# Substitutions in a minibinder against Pcc1

The target was the transcription factor Pcc1 from Thermofilum pendens.

Target sequence: MHASCACVSKSGAPLKAVVRVLGTEEEVSIIYRSLKPETEEVPRYRSKVSLSVEGGSLTLTIVSSKVSSLRASLNTYSRILLALLEIQGVVGEGARLRDSPPE

Starting binder sequence: QSKAKLTLPGRSKGMVMEIEIETPEEELERLVKEILNIYEKHPVNKNYIESIVKRVKNDDENEAYQELIKRVIDALEELKKEKQ

Computed backbone of the complex, before any changes:
């Protein structure tokens, strides 16, 4: 008799995060190739992770049964993705059009 | 459960990161705040970037990406020398 109605509906739903990165096909492809090895390692957080790419859209899906697992996975992959975006920003900055006057 | 959607623009190159989260409402606010903190403290957690670079460099299948990573490493080292 200790179960409450609110607890029943809460425990039935898996927890989910979907991270999308939008950019050019080249930018997204570089991120996909760099991140793919990380998503294929043995899960450390009891989360199911999948990674896909479609044109200029990268999709990372994280599914967990516990909030702590989702939180750990989401924070880890968010840090990785933001780092990869910054790496590409540095490289792209070297090729920026503002270095040259327009014709 | 409850949903939140975050849109986190990259630098001026037009890349965008979108995050959609489905969790109980109490945890949702905490997760959103954590992601925003990561986003604002970005971009140069050098230890984190170097950790990723080391893992990718050991993968022979990513030769083109390895050249990109080497160029980023060189740029980072040049920044370090400028601060001397």
């Amino acid at each position: 008799m200790h179960a409450s109605c609110a607890c029943v509906s809460k425990s039935g739903a898996p927890l989910k995060a979907v991270v999308r990165v939008l950019g050019t096909e080249e930018e997204v492809s570089i991120i996909y190739r760099s991140l793919k090895p990380e998503t294929e390692e043995v899960p450390r957080y009891r989360s199911k992770v999948s990674l896909s790419v479609e044109g200029g859209s990268l999709t990372l899906t994280i599914v967990s049964s516990k909030v702590s697992s989702l939180r750990a996975s989401l924070n880890t992959y968010s840090r990785i993705l933001l780092a990869l975006l910054e790496i590409q920003g540095v490289v792209g900055e070297g090729a920026r059009l503002r270095d040259s006057p327009p014709e | 459960q409850s949903k939140a959607k975050l849109t986190l623009p990259g630098r001026s190159k037009g890349m965008v990161m979108e995050i959609e989260i489905e969790t109980p409402e109490e945890e949702l606010e905490r997760l959103v705040k954590e992601i925003l903190n990561i986003y604002e403290k970005h971009p140069v957690n050098k230890n984190y970037i170097e950790s990723i670079v080391k893992r990718v460099k050991n993968d022979d299948e990513n030769e083109a990406y390895q050249e990109l990573i080497k160029r980023v490493i060189d740029a980072l080292e040049e920044l370090k020398k400028e601060k001397q």

Effects on binding were assessed by computer, so all structures and outcomes are predictions rather than measurements.

## The helices and their connecting loop

Round 1 changed H to Y at position 42, I to V at position 49 and I to W at position 69. The loop residue H42 had rested on target E86, and both helical isoleucines on target I87. The predicted effect on binding was unfavorable, so the starting design remained the parent. Y42 had no lasting contact, V49 kept its partner, and W69 met target S34 and L84 as the binder shifted, perhaps to accommodate the large ring.

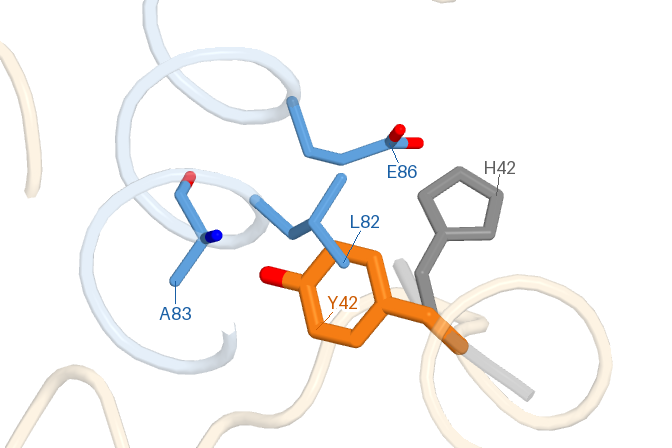
H to Y at position 42 near target L82, A83 and E86, with the old side chain gray, the new one orange and target residues blue. Here and below, any dashes link polar atoms that lie close in one sampled model; the description keeps to bonds found in a majority of the models.

Round 2 changed S to G at position 12, a loop site with no stable contact, and Y to W at position 39, where helix 1 lay against target L82. The computed binding call was a loss. G12 made no contact and W39 still met target L82, so the contacts left the decline unexplained.

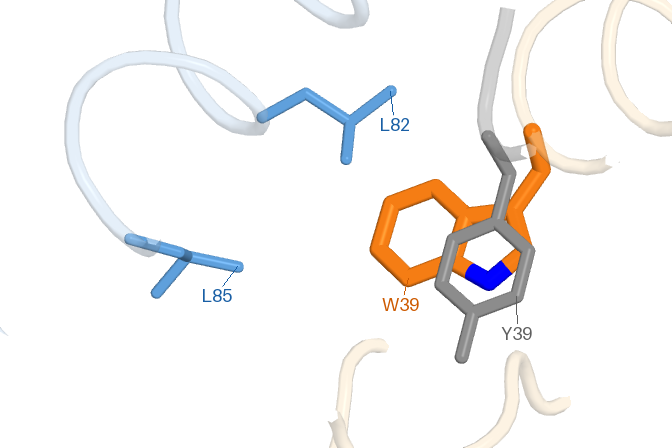
Y to W at position 39, with target L82 and L85.

Round 3 changed E to T at position 22 and L to M at position 68. E22, on strand 2, had a backbone hydrogen bond with target K16, while L68, on helix 3, had no regular partner. Predicted binding held about level, and the parent stayed. T22 kept the bond, which needs no particular side chain, and M68 only grazed target S34 and L84.

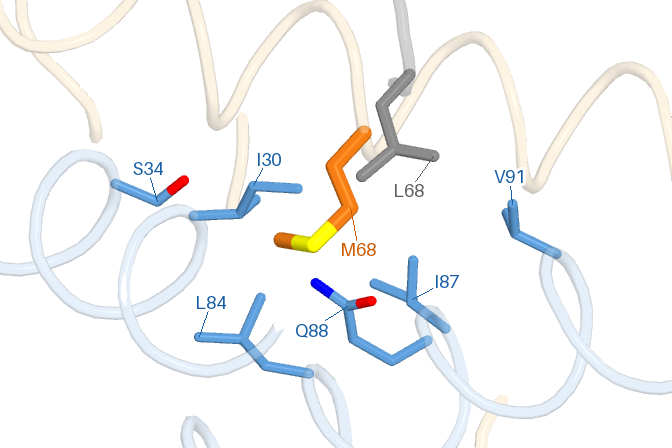
L to M at position 68, with target residues including S34, L84 and I87.

## Strand 2 and the helices beside it

Round 4 changed I to Q at position 19, which had packed against target V19, and H to K at position 42, which had contacted target E86. Modelled binding deteriorated sharply versus the parent. The variant could not be placed on the target with confidence. A polar amide in a hydrophobic strand contact was a plausible cause, though the lysine may have contributed.

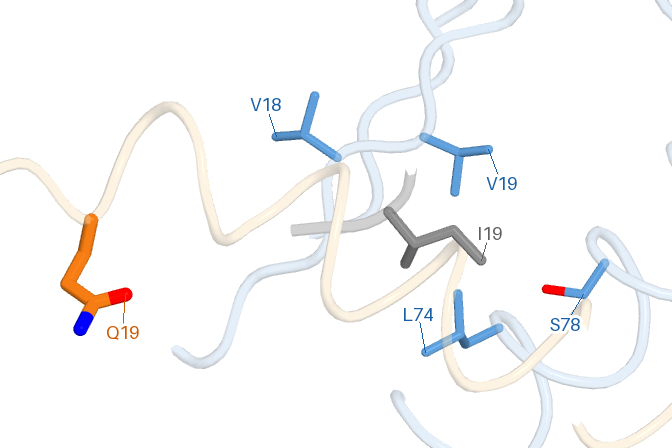
I to Q at position 19, laid onto the parent's pose, with target V18, V19, L74 and S78.

Round 5 changed E to D at position 34 and I to L at position 73. E34, on helix 1, had packed and formed a salt bridge with target R71 and hydrogen-bonded to target N75; I73, on helix 3, had no stable contact. The predicted verdict was stabilizing for binding, and this variant became the parent.

The shorter D34 kept both polar bonds and settled against target N75, while L73 reached target V91. Binder R30 also gained packing with target R71, and binder K46 gained packing with target V90 and a salt bridge with target E93. The added hydrophobic contact may have helped, but neither substitution was tested alone.

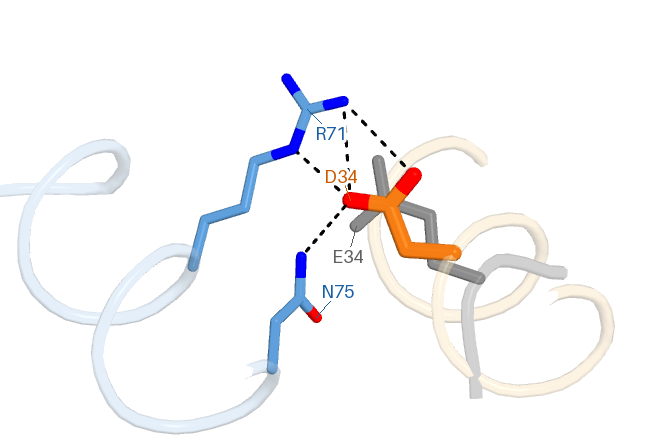
E to D at position 34, with target R71 and N75.

Round 6 changed G to S at position 14 and A to I at position 75. The loop glycine had brushed target L22, G23 and E27, and the helix 3 alanine had sat against target I30 and R33. The binder was predicted to hold on more loosely than the parent. S14 hydrogen-bonded to target E27, but I75 lost its packing, as did binder Y65 and L68 with target I87 and L84. A branched side chain may have fitted poorly where alanine let the helix lie close.

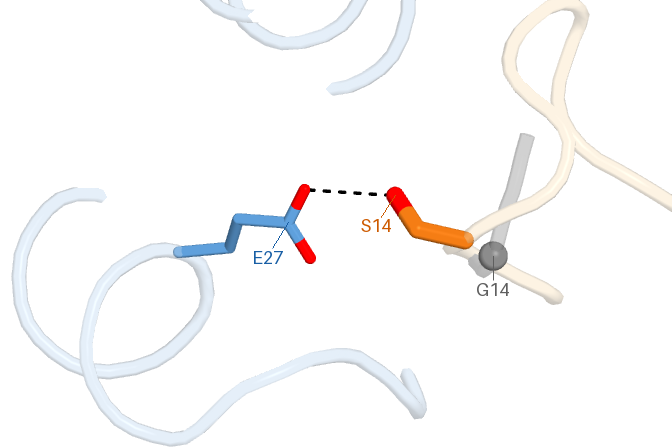
G to S at position 14, with target E27.

Round 7 changed V to L at position 16 and I to S at position 38. V16 had a backbone hydrogen bond with target L22, and I38, on helix 1, had packed against target N75 and R79. The computed effect on binding was strongly unfavorable. L16 kept the bond and added packing with target L22, but S38 only skimmed target R79 and L82. Serine probably left too little side chain to fill the site.

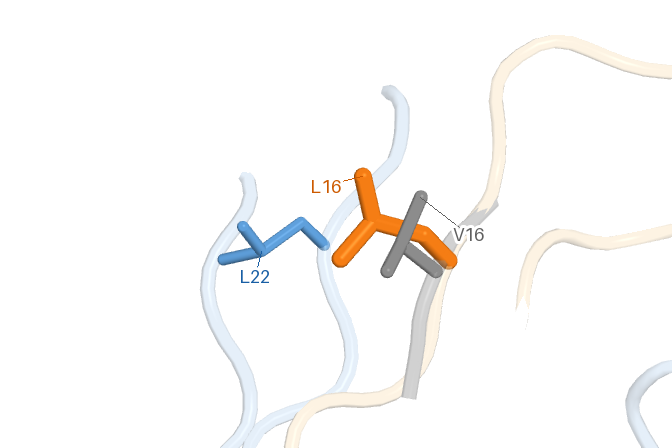
V to L at position 16, with target L22.

Round 8 changed G to E at position 14, E to H at position 18 and D to H at position 34. G14 had lain lightly against target L22, G23 and E27, E18 had paired with the backbone of target R20, and D34 had bonded to target R71 and N75. The predicted binding call was a large loss. H18 kept the pairing, but E14 put a negative charge near target E27, and H34 held target N75 without the salt bridge. Either electrostatic change could have been costly.

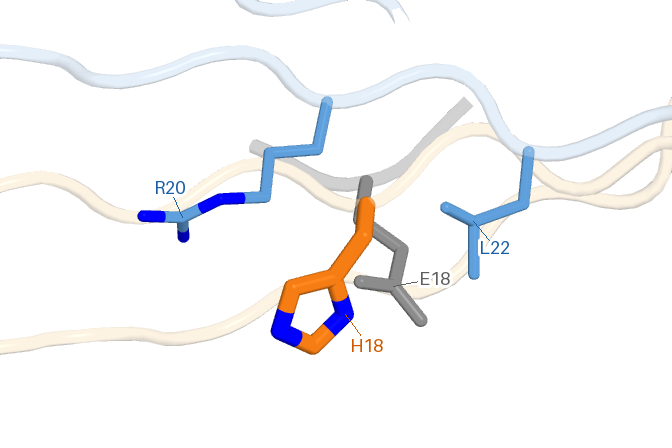
E to H at position 18, with target R20 and L22.

Round 9 changed V to P at position 16, E to A at position 20 and V to L at position 44. V16 and E20 had backbone hydrogen bonds with target L22 and V18, E20 also had a salt bridge with target R20, and V44 had just reached target E86. Modelled binding worsened greatly, and no reliable pose emerged. Proline lacks a backbone amide hydrogen and may have disrupted the strand pairing, although alanine also removed a charge partner.

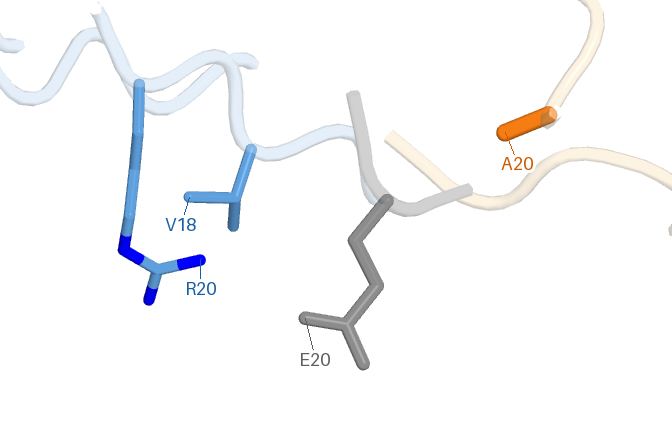
E to A at position 20, laid onto the parent's pose, with target V18 and R20.

Round 10 changed G to I at position 14, in the loop skirting target L22, G23 and E27, and I to E at position 21, where the strand had packed against target L74. Predicted binding fell far below the parent's. The binder's placement was too uncertain to read contacts from. Burying a carboxylate against leucine would be costly, and the loop may also have needed glycine's flexibility.

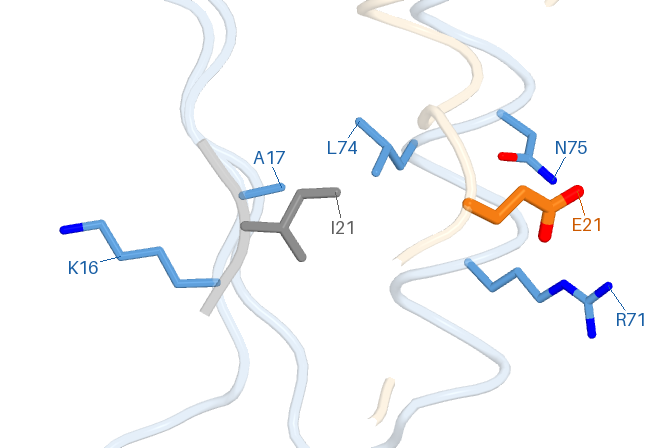
I to E at position 21, laid onto the parent's pose, with target residues including A17, R71 and L74.

Round 11 changed I to V at position 19, L to M at position 31 and I to G at position 52. I19 had packed against target V19, L31 on helix 1 against target R71, and I52 on helix 2 had no lasting contact. The computed verdict was stabilizing, and all three substitutions were carried forward.

V19 now met target V19 and L74, M31 met target L70 and R71, and G52 made no contact. Binder M17 gained target S78, while binder E50 lost target V90. A smaller, still hydrophobic strand residue and a flexible methionine may together have allowed a closer fit.

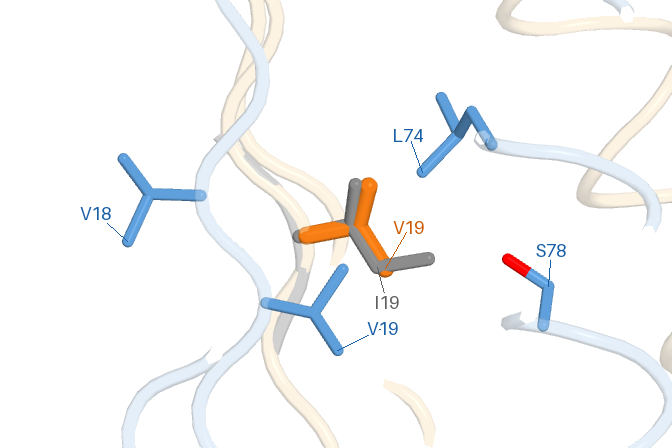
I to V at position 19, with target V18, V19, L74 and S78.

## Helix 3 and the periphery

Round 12 changed I to Y at position 69, which had contacted target I87, and A to D at position 75, which had contacted target I30 and R33. The binder was expected to grip less tightly than the parent. Y69 packed against target A83 and I87, but D75 only grazed target R33 and S34, and binder H42 and Y65 lost packing. As in round 1, a ring at position 69 came with a shifted pose, suggesting limited room, though aspartate may also have suited its partly hydrophobic site poorly.

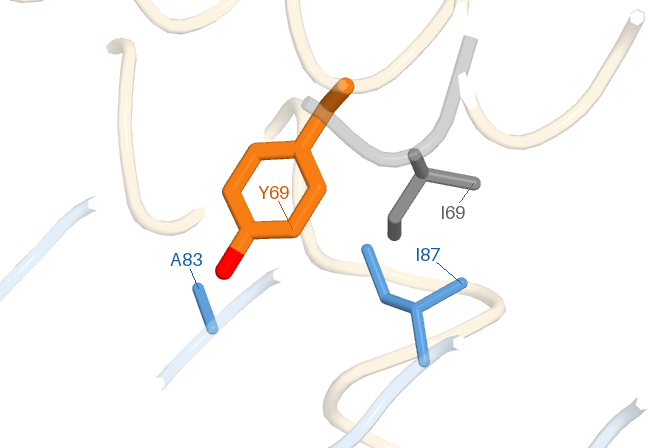
I to Y at position 69, with target A83 and I87.

Round 13 changed K to R at position 57, in helix 2, and E to Y at position 61, in the following loop. Neither old residue had a regular target contact. The predicted effect on binding was favorable, and the variant became the parent. Neither new residue made a stable contact either, so the interface did not explain the gain.

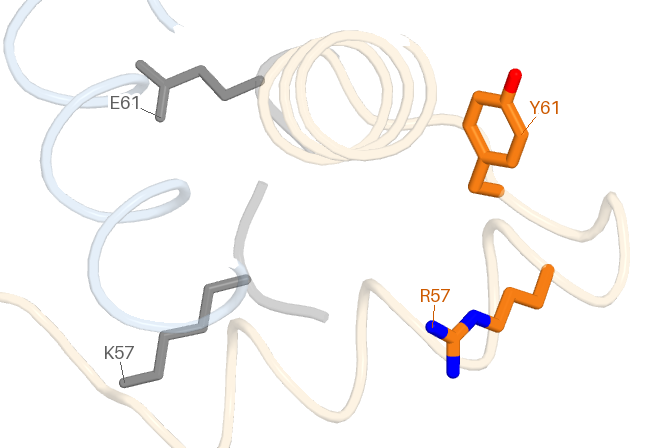
K to R at position 57 and E to Y at position 61, with the old binder laid onto the new pose and no target residue close enough to draw.

Round 14 changed E to Q at position 18, which had paired with the backbone of target R20, and L to P at position 73, which had packed against target V91. The modelled binding call was a heavy loss. Q18 kept the pairing, but P73 lost its contact, the binder moved, and binder Y65 and L68 left target A83 and I80. Proline probably distorted helix 3, although the lost charge at position 18 could also have mattered.

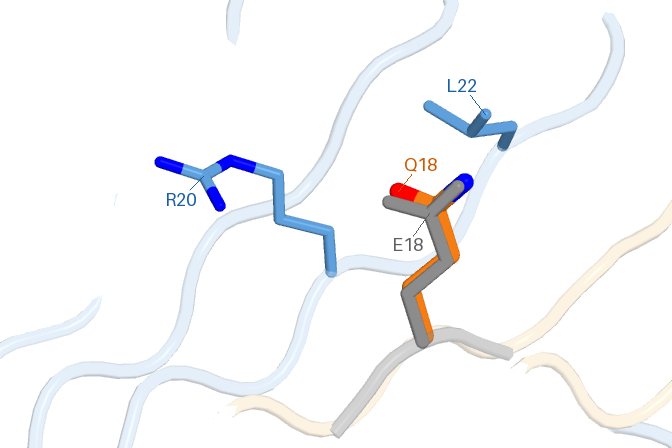
E to Q at position 18, with target R20 and L22.

Round 15 changed I to Y at position 38, which had lain against target N75 and R79, and V to N at position 44, a loop residue by then packed against target E86. Predicted binding worsened. Y38 contacted target R79 and L82 but left N75, and N44 hardly reached target E86. Binder N45 gained a backbone hydrogen bond to target E86, but binder H42 lost target L82 and A83, perhaps displaced by the new ring.

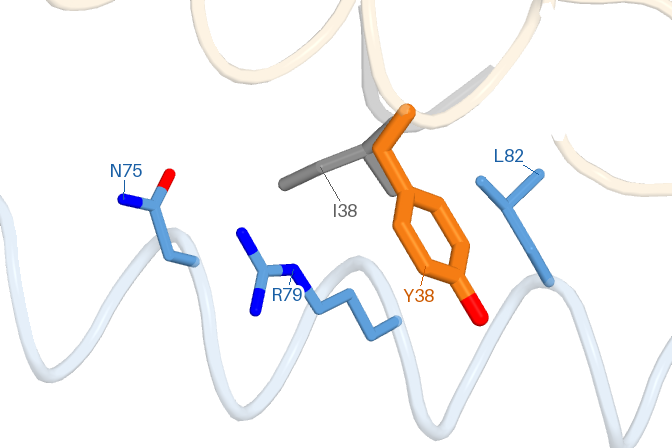
I to Y at position 38, with target N75, R79 and L82.

Round 16 changed E to T at position 25, a helix 1 site without a stable contact, and E to V at position 82, where helix 3 had formed a salt bridge with target R33. Computed binding deteriorated steeply versus the parent. Neither new residue engaged the target, and binder H42 and Y65 lost packing. The missing salt bridge was a likely contributor.

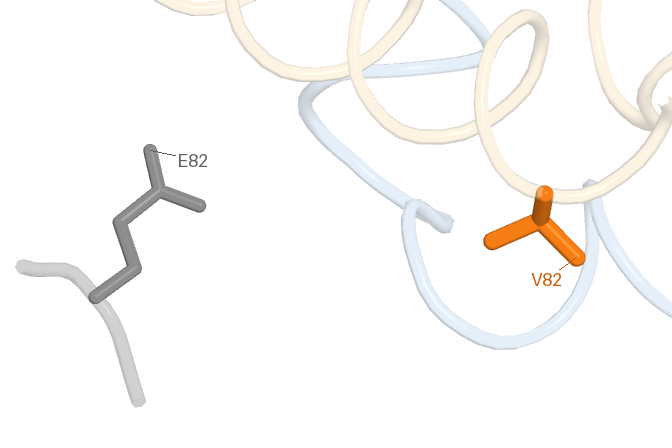
E to V at position 82, with the old binder laid onto the new pose and no target residue close enough to draw.

## The strand edge and the flanking helices

Round 17 changed E to R at position 18, opposite the backbone of target R20, and A to L at position 75, against target I30 and R33. The predicted verdict was strongly destabilizing. R18 kept its backbone bond and touched target L22, while L75 retained only target R33. Binder Y65 lost target A83 and I87, and binder R71 stopped packing against target E38. Extra bulk may have lifted helix 3, and a positive charge near target R20 may have added to the cost.

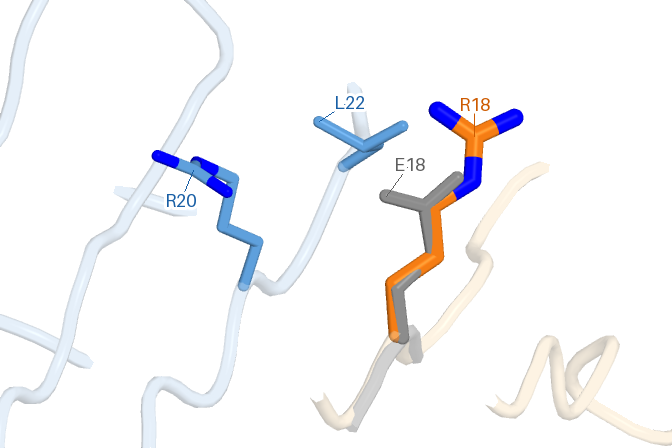
E to R at position 18, with target R20 and L22.

Round 18 changed G to S at position 14, M to L at position 15 and I to R at position 38. G14 had no lasting contact in this parent, M15 had packed against target E27, L85 and Q88, and I38 against target N75 and R79. The binder was predicted to hold on far more loosely. S14 again hydrogen-bonded to target E27, L15 lost target Q88, and R38 put a positive charge beside target R79. Repulsion may explain why binder I21 and E27 also left target L74 and V67.

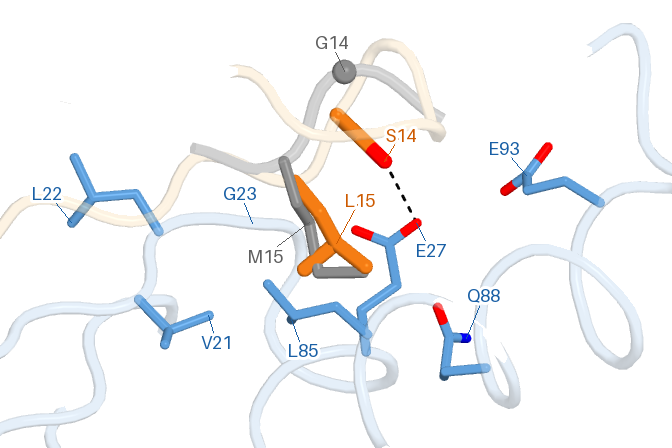
M to L at position 15 and G to S at position 14, with target residues including E27, L85 and Q88.

Round 19 changed Y to L at position 39, R to Y at position 71 and E to W at position 82. Y39 had packed against target L82. R71 had hydrogen-bonded to the backbone of target S34, packed against target S34, P37 and E38, and formed a salt bridge with the last, while E82 had bridged to target R33. The modelled effect on binding was highly unfavorable. L39 kept its contact, but neither Y71 nor W82 found a stable partner, and the pose shifted. Helix 3 had probably lost two charged anchors.

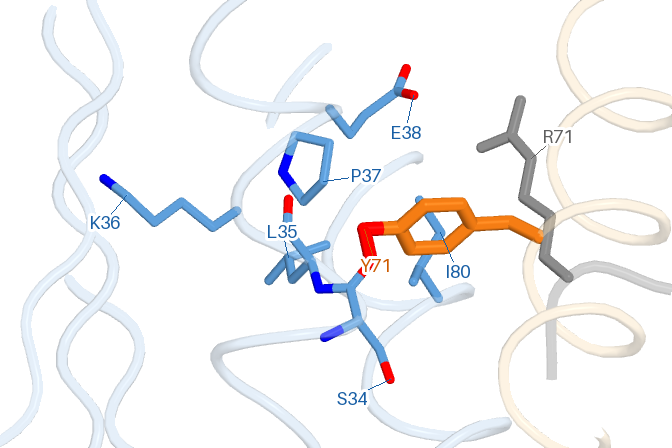
R to Y at position 71, with the old binder laid onto the new pose and target residues including S34, P37 and E38.

## The whole interface

The best design came from round 13 and carried the substitutions of rounds 5, 11 and 13. It was predicted to bind far better than the start, with a confidently modelled interface.

Final binder sequence: QSKAKLTLPGRSKGMVMEVEIETPEEELERMVKDILNIYEKHPVNKNYIESGVKRVRNDDYNEAYQELIKRVLDALEELKKEKQ

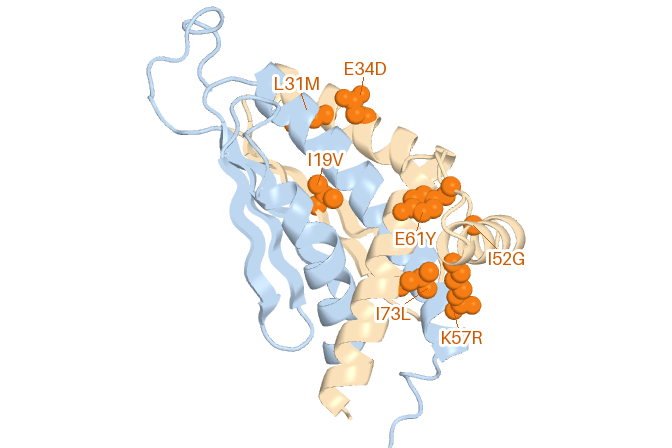
The final complex, with the target pale blue, the binder pale orange and side chains that differ from the start as orange spheres.

Because substitutions came in groups, the preferences at single positions were inferred. The predictions favored an unbroken strand from binder position 16 to 22, paired with target L22, R20, V18 and K16. Its hydrophobic face, M17, V19 and I21, covered target V19, L74, L81 and L82. On helix 1 they favored M31 against target L70, an acid at position 34 for target R71 and N75, and isoleucine at 38 against target N75 and R79, with binder H42 nearby on target L82, A83 and E86.

On helix 3 they favored aliphatic residues at positions 69 and 73 for target I87 and V91, a small alanine at 75 against target I30 and R33, and the charges of R71 and E82 opposite target E38 and R33. Every variant that replaced binder G14 or E18 was predicted to bind worse, always alongside other substitutions. The predictions argued against proline in the strand or helix 3, polar side chains on the strand's hydrophobic face, extra bulk at positions 69 and 75, and like charges facing target E27 or R79.